Interviewer: The site on 2-epi-5-epi-valiolone epimerase offers an exposed strand edge, with nonpolar patches close to both acidic and basic side chains. How does a binder satisfy such mixed chemistry?

The target sequence is: MSLPGLVGTDHIGFTVPDLEQAHDFFVRILGCTHVYTLGPYAHDDDWMKEHLNVHPRTVMRELRFYRCGRGANFEVFDYEPADGQAPAPRNSDVGGHHLAFYVQDLDAAVTYLQSEGIEVLGEPTTSRNASEGQRWVYFLSPWGMQFELVSFPNGKAYEADAEVLLWNPNHPAD

The starting 75-residue minibinder is: MRLTVEFPTSEYELYKKMLMAVALETGGTVAAVHHGDYVVAHIDFPDEERMRAFVERLASLDPEGRELARRLRLQ

Co-folded model of the target and the binder:
């Protein structure tokens, strides 16, 4: 038996150093829509630690929810922890991560990002083996968070033998 | 306890920091929903005392804080 009633990934939450910088990135560059804001939250008891797993005197100044095309929404936080901010983990550290966007034209998307001064890591690379059919490239947000562009307009090799297909933003109802 | 105010989006952007700062001082939480051209902002409080403190503090800041306090509606 697994988690009862699980439907799917609803959103991805993360903390940014400058909420207005992040807003410009998500709205202007990625074309996301800012749907709503909540905040602040602060408590002088243990509520913040117990419910949010942060230092008890942390202030959550504001979070913003974004709708970004098809897929999980983004919940973007401005936290002020009482014991200071840690640097972002490297991609290879425990907790390191990236978020991937499907784009219809990878080369055009890379050109666009570069025209906006976004740091693209290397060049588009062709996947192999089970992922053959996919091209990909990483890029960094203005604050150094890692993202990815992928495109596989003809699917990936694993699909020929798979009993279950990965969810695909080109077919969001599937 | 909830207070509500609507803004054109550009007006909300001018005053959002004031709303957030006063909410933090008084134990309230802002919930702002964006509707393209306008924003509906709610400010939630655990009790009436904190809600009244919010209104009084907002009204004491400057003429614009006083105007915002006047526009709040009890829900």
């Amino acid at each position: 038996m697994s988690l009862p009633g699980l439907v799917g990934t609803d959103h991805i939450g993360f903390t940014v150093p400058d909420l207005e910088q992040a807003h410009d990135f998500f709205v202007r560059i990625l074309g996301c829509t800012h749907v709503y804001t909540l905040g602040p939250y602060a408590h002088d008891d243990d509520w913040m630690k117990e419910h949010l797993n942060v230092h008890p005197r942390t202030v959550m100044r504001e979070l913003r929810f974004y709708r970004c095309g098809r897929g999980a929404n983004f919940e973007v936080f401005d936290y002020e922890p009482a014991d200071g901010q840690a640097p972002a983990p490297r991609n290879s550290d425990v907790g390191g991560h990236h978020l991937a966007f499907y784009v219809q034209d990878l080369d055009a998307a890379v050109t666009y990002l570069q025209s906006e001064g976004i740091e693209v890591l290397g060049e588009p690379t062709t996947s192999r083996n089970a992922s053959e059919g996919q091209r990909w490239v990483y890029f960094l947000s203005p604050w150094g968070m890692q993202f990815e562009l992928v495109s596989f307009p003809n699917g990936k090799a694993y699909e020929a033998d798979a009993e279950v297909l990965l969810w695909n933003p080109n077919h969001p109802a599937d | 306890m909830r207070l509500t105010v609507e803004f054109p989006t550009s007006e909300y952007e001018l005053y959002k920091k004031m709303l957030m700062a006063v909410a933090l001082e008084t134990g309230g939480t802002v919930a702002a929903v964006h509707h393209g051209d306008y924003v509906v902002a709610h400010i939630d409080f655990p009790d009436e005392e904190r809600m009244r403190a919010f209104v009084e503090r907002l009204a004491s800041l400057d003429p614009e804080g006083r105007e915002l306090a006047r526009r709040l509606r009890l829900q």

Designer: Every structure and binding outcome here comes from computation rather than experiment. The binder's second strand pairs with that edge, Val30, Ala32 and His34 making backbone hydrogen bonds to target Gly39, Thr37 and Val35. Its first helix lies alongside, where Met20, Ala23 and Leu24 cover the surface around target Gly39 and Pro40, and Lys16 forms a salt bridge with target Glu20. Replacements are always in the binder, and each variant is compared with the template, the best design so far.

Interviewer: Is predicted binding enhanced by serine in place of Tyr12, histidine in place of Thr29, phenylalanine in place of Val33 and serine in place of His34?

Designer: No, predicted binding is diminished. In the template, Thr29 rests against target Gly39 and Tyr41, and binder His34 against target His34 and Val35. The variant cannot be placed reliably, so no single replacement takes the blame.

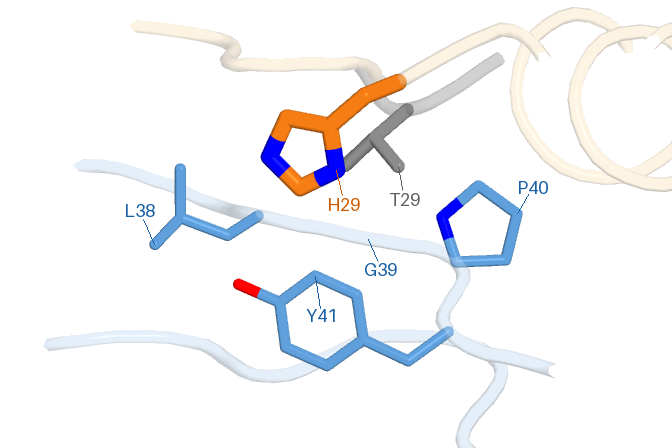
Histidine in place of Thr29 near target Gly39, Pro40 and Tyr41, with the old side chain gray, the new one orange and target residues blue. The close-ups each come from a single predicted structure, whose polar contacts are dashed; some don't hold up in repeat predictions, and the text doesn't count them.

Interviewer: Do arginine in place of Lys16, tyrosine in place of Ala23, threonine in place of Leu24 and serine in place of Ala32 weaken the computed interaction?

Designer: Yes, the modelled interaction weakens, and its geometry becomes uncertain. Ala23 and Leu24 normally cover target Pro40, whose nonpolar ring may be poorly served by bulkier or more polar partners.

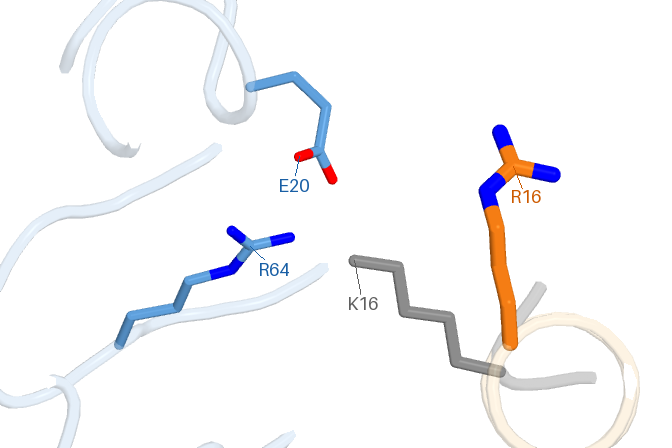
Arginine in place of Lys16, overlaid on the template's pose near target Glu20 and Arg64.

Interviewer: Is valine in place of Lys16 expected to make the binder stick better?

Designer: Yes, predicted binding improves greatly, and this becomes the template. Lysine pairs with target Glu20 but also sits near the positive target Arg64, whereas valine only grazes target Glu62. Binder Tyr12 now meets target His34 and hydrogen-bonds to target Thr37 and Glu62, while Thr29 loses its contacts. Removing the repulsion plausibly lets the helix settle more favorably.

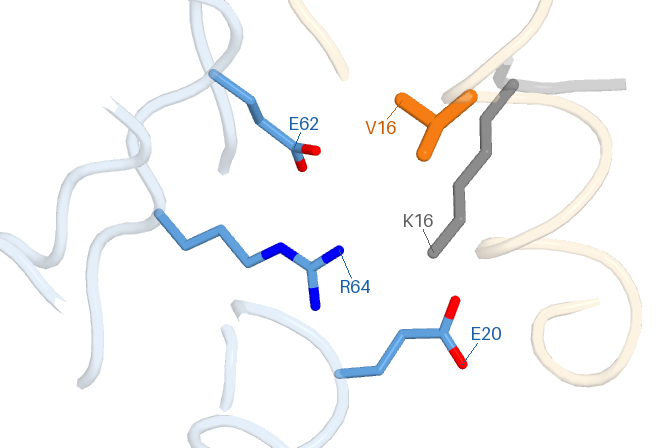
Valine in place of Lys16, with target Glu20, Glu62 and Arg64.

Interviewer: Take glycine in place of Glu13, histidine in place of Val30, and threonine in place of both Ala32 and His34. Improvement or liability?

Designer: A serious predicted liability, with no dependable bound arrangement. Glycine removes the side chain that pairs with target Arg64 and may loosen the helix. The other replacements alter all three residues that hydrogen-bond along the target's strand.

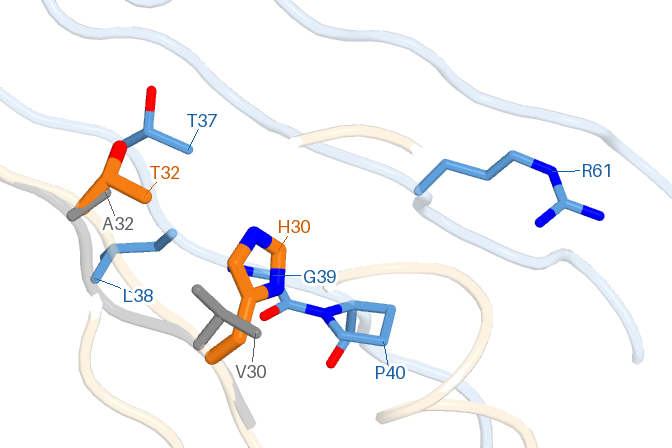
Histidine in place of Val30 and threonine in place of Ala32, overlaid on the template's pose near target Thr37 and Gly39.

Interviewer: Can the variant with leucine in place of Ala31 out-bind the template, as modelled?

Designer: No, it is predicted to fall far short. Alanine only brushes target Thr37 and Leu38, while leucine lies against target Tyr36 and Leu38. That looks like useful hydrophobic packing, so the contacts don't explain the loss.

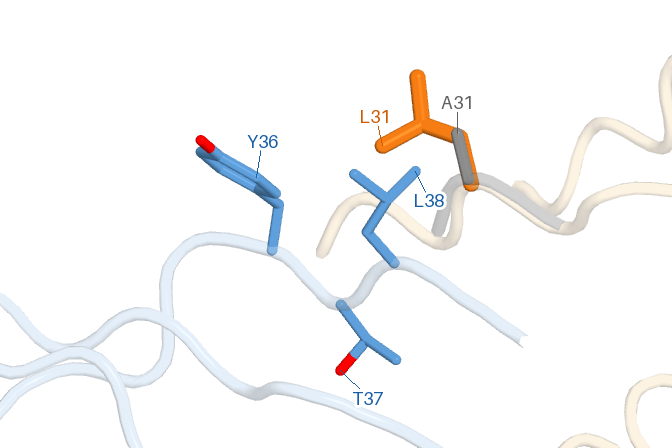
Leucine in place of Ala31, with target Tyr36, Thr37 and Leu38.

Interviewer: Is the target predicted to be bound less tightly with aspartate in place of Tyr12, tryptophan in place of Met20, isoleucine in place of Val33 and lysine in place of His34?

Designer: Yes, far less tightly in the prediction, which finds no trustworthy placement. Aspartate discards the ring that meets target His34, and tryptophan may be too bulky for methionine's spot against target Gly39, Pro40 and Glu62. Neither effect is isolated here.

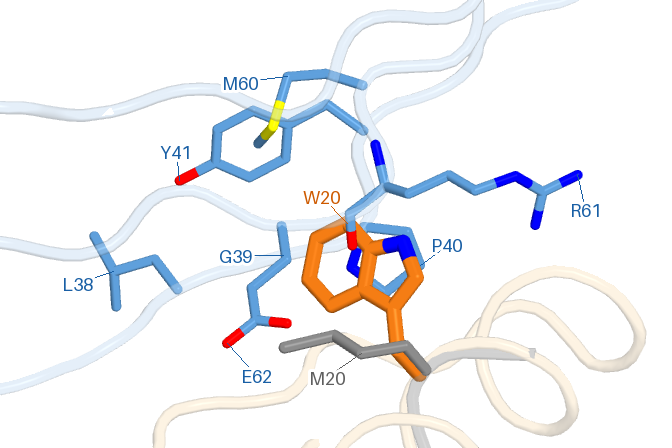
Tryptophan in place of Met20, overlaid on the template's pose near target Gly39, Pro40 and Glu62.

Interviewer: Is modelled binding enhanced by glutamine in place of Glu13, glutamate in place of Lys17, and lysine in place of both Leu24 and Ala32?

Designer: No, computed binding is sharply diminished, and the complex is poorly defined. The template's Glu13 and Lys17 form salt bridges with target Arg64 and Glu20, respectively. Neutralizing one and reversing the other probably spoils that match, and lysine at position 24 brings charge to a nonpolar contact with target Pro40 and Val59.

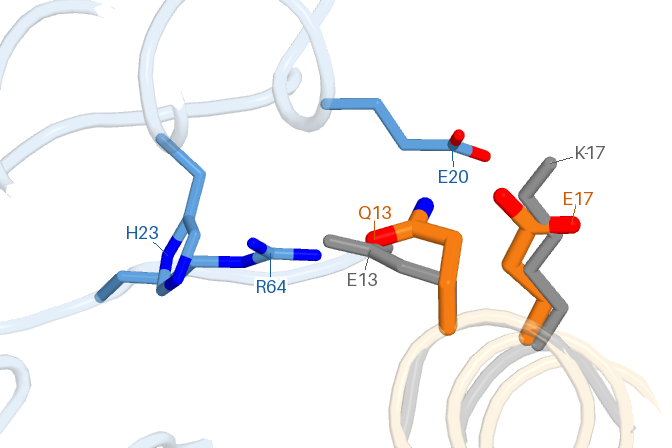
Glutamine in place of Glu13 and glutamate in place of Lys17, overlaid on the template's pose near target Glu20 and Arg64.

Interviewer: Does tryptophan in place of Val33 weaken the predicted interaction?

Designer: Yes, it is expected to weaken it. Both side chains touch target Tyr36, but with tryptophan, binder His34 loses its backbone hydrogen bond to target Val35, and Met20 leaves target Pro40. The large ring seems to disturb the strand pairing without gaining a new partner.

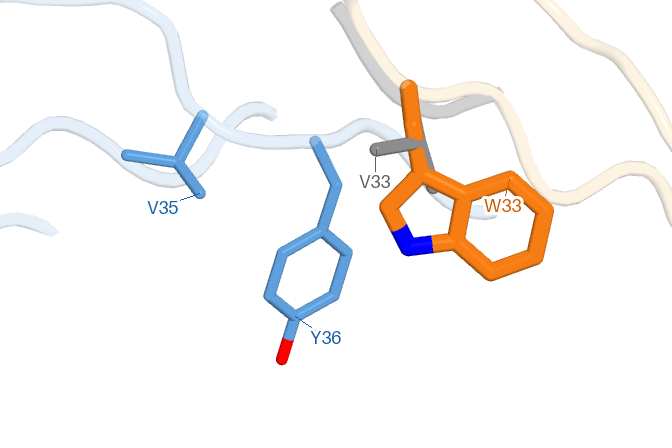
Tryptophan in place of Val33, with target Val35 and Tyr36.

Interviewer: Is the binder expected to stick better with threonine in place of Met20?

Designer: No, predicted binding is much worse, with no clear docking position. Methionine's long, flexible side chain reaches from the helix to target Gly39, Pro40 and Glu62. Threonine is short, polar and less comfortable in a helix, so it probably cannot fill that space.

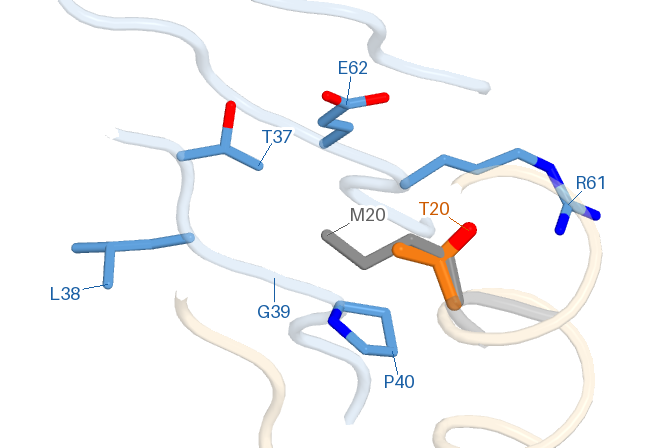
Threonine in place of Met20, overlaid on the template's pose near target Gly39, Pro40 and Glu62.

Interviewer: Do proline in place of Tyr12, arginine in place of Met20, alanine in place of Val30 and leucine in place of Ala32 improve predicted binding, or are they a liability?

Designer: Together they're a large computed liability, leaving the new contacts uncertain. Proline cannot supply tyrosine's hydrogen bonds to target Thr37 and Glu62 and may distort the helix, while arginine puts charge where methionine packs. The strand replacements could also contribute.

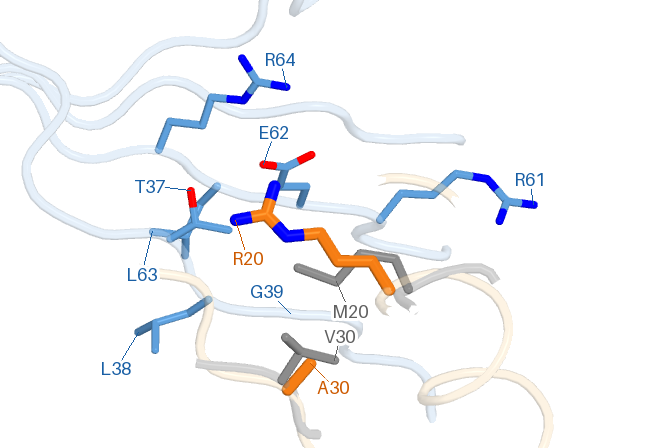
Arginine in place of Met20 and alanine in place of Val30, overlaid on the template's pose near target Gly39 and Glu62.

Interviewer: Is a variant with isoleucine in place of Gly28 expected to out-bind the template?

Designer: No, the prediction is roughly a tie, so the template stays. Either loop residue only skims target Pro40. Neighboring Thr29 regains its packing against target Gly39 and Tyr41 and its hydrogen bond to the backbone of target Pro40, apparently for little net benefit.

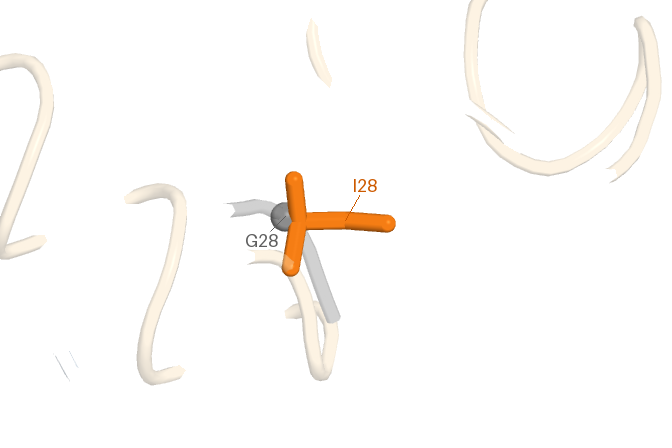
Isoleucine in place of Gly28, with no target residue close enough to be drawn.

Interviewer: Is the target predicted to be held less tightly with asparagine in place of Lys17?

Designer: Yes, much less tightly, as modelled. The shorter, neutral asparagine hardly reaches target Glu20, and that salt bridge disappears. Glu13 also loses its bridge to target Arg64, and Met20 its contact with target Pro40, suggesting that lysine helps position this stretch of helix.

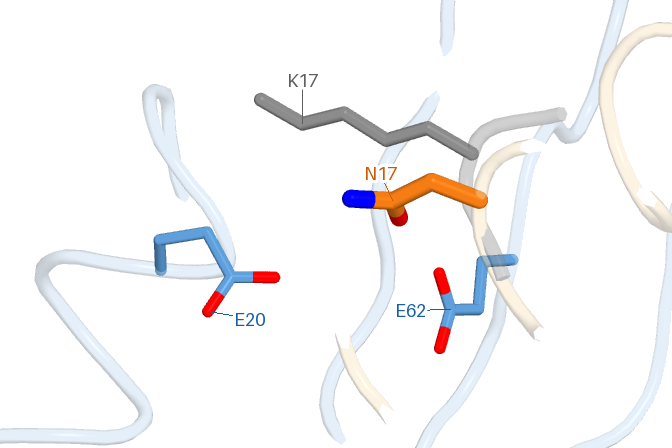
Asparagine in place of Lys17, with target Glu20 and Glu62.

Interviewer: Is computed binding enhanced by asparagine in place of the binder's His34?

Designer: Yes, predicted binding is enhanced, and this variant, still carrying Val16, becomes the template. Histidine packs against and hydrogen-bonds to target His34, whereas asparagine bonds to that residue's backbone. The pairing with target Val35 persists. A compact amide may simply fit this end of the strand better.

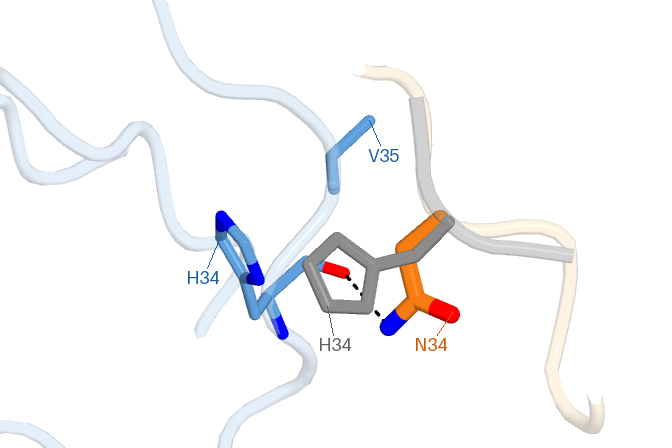
Asparagine in place of binder His34, with target His34 and Val35.

Interviewer: Do arginine in place of Val16, leucine in place of Ala31, and isoleucine in place of both Ala32 and Val33 weaken the modelled interaction?

Designer: Yes, the computed interaction weakens. Where valine makes little contact, arginine forms salt bridges with target Glu20 and Glu62. Leu31 adds packing against target Tyr36 and Leu38, and Ile32 against target Thr37. However, positive charge returns beside target Arg64 and Met20 slips off target Pro40, which may outweigh those additions.

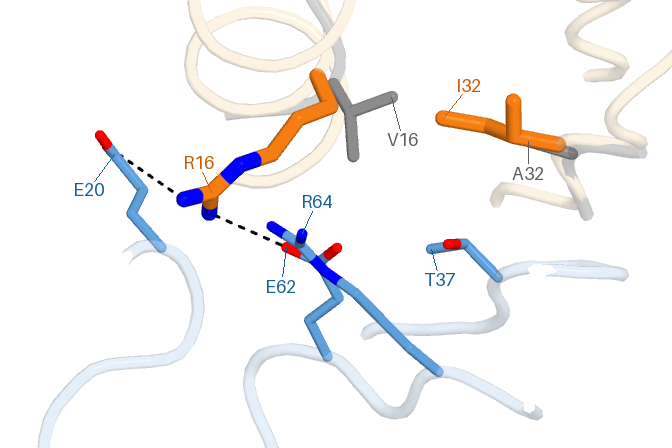
Arginine in place of Val16 and isoleucine in place of Ala32, with target Glu20, Thr37, Glu62 and Arg64.

Interviewer: Is the binder expected to stick better with phenylalanine in place of Tyr12, leucine in place of Ala31, and isoleucine in place of both Ala32 and Val33?

Designer: Yes, predicted binding improves, and all four enter the template. Phenylalanine gives up tyrosine's hydrogen bonds, keeps its packing against target His34 and Arg64, and adds packing against target His23 and Thr37. Leu31 lies on target Tyr36 and Leu38, Ile32 keeps the backbone bond, and Ile33 makes little contact. Met20 again leaves target Pro40.

The previous variant has the same strand replacements, so the difference between them lies in having Phe12 and Val16 rather than Tyr12 and Arg16. No replacement earns the credit alone.

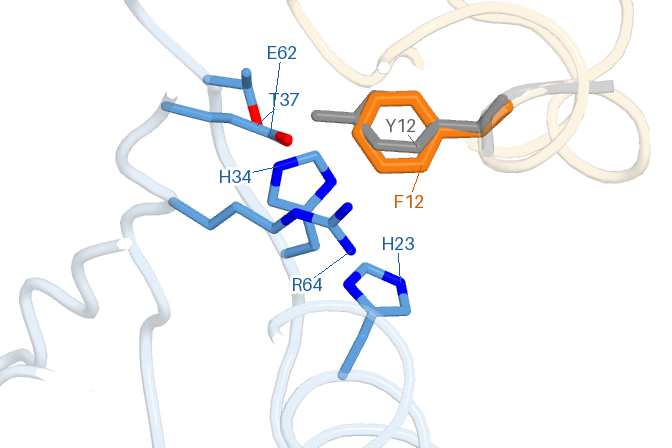
Phenylalanine in place of Tyr12, with target His23, His34, Thr37, Glu62 and Arg64.

Interviewer: Does tyrosine in place of Asn34 improve computed binding, or is it a liability?

Designer: It's a major predicted liability, and no convincing complex emerges. Asparagine hydrogen-bonds to the backbone of target His34 and Val35. Tyrosine lacks the amide, and its large ring may crowd the paired strands.

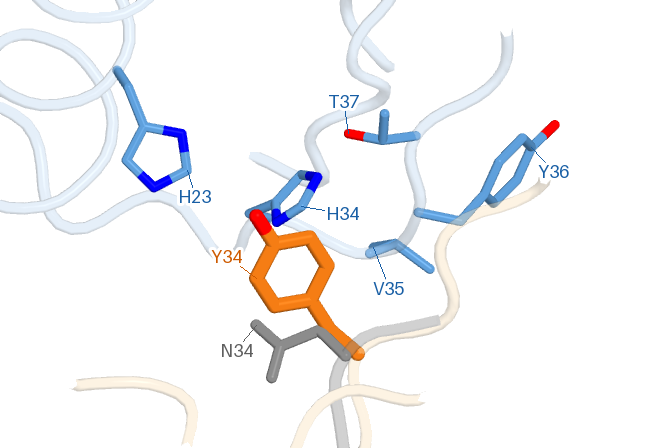
Tyrosine in place of Asn34, overlaid on the template's pose near target His34 and Val35.

Interviewer: Is the variant with proline in place of Glu13 predicted to out-bind the template?

Designer: No, its computed binding falls short. Proline removes a like-charge encounter with target Glu20, but also the salt bridge to target Arg64, and Phe12 loses touch with target His23. The missing charge pair, a change in helix shape, or both could be responsible.

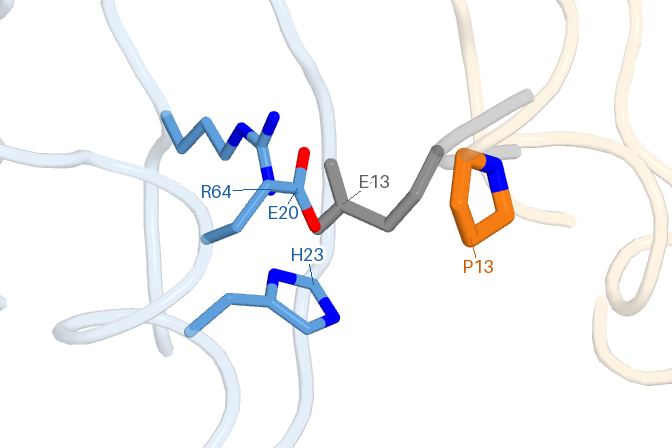
Proline in place of Glu13, with target Glu20, His23 and Arg64.

Interviewer: Which design comes out best overall?

Designer: The template carrying Phe12, Val16, Leu31, Ile32, Ile33 and Asn34. It is predicted to bind far better than the starting design, with a confidently modelled interface.

Its sequence is: MRLTVEFPTSEFELYVKMLMAVALETGGTVLIINHGDYVVAHIDFPDEERMRAFVERLASLDPEGRELARRLRLQ

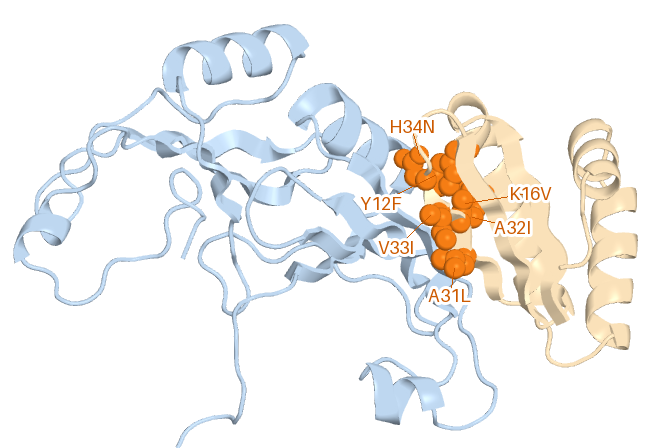
The whole final complex, with the target pale blue, the binder pale orange and side chains that differ from the start as orange spheres.

Interviewer: So what does this target want from a binder?

Designer: The predictions favor a strand whose backbone at positions 30, 32 and 34 pairs with target Gly39, Thr37 and Val35, ending in a compact amide at 34. Leucine at 31 and isoleucines at 32 and 33 are supported only in combination, since Leu31 alone does badly.

On the helix, they favor an aromatic ring at 12, a small neutral side chain at 16, methionine at 20, and nonpolar residues at 23 and 24 over target Pro40. Charge is best kept at Glu13 and Lys17, facing target Arg64 and Glu20.

They disfavor positive charge at 16, losing the lysine at 17, a short polar residue at 20, proline at 13, and large aromatic rings at 33 or 34. Extra contacts alone are a poor guide to predicted binding here, so weigh each against nearby like charges and the strand pairing it might disturb.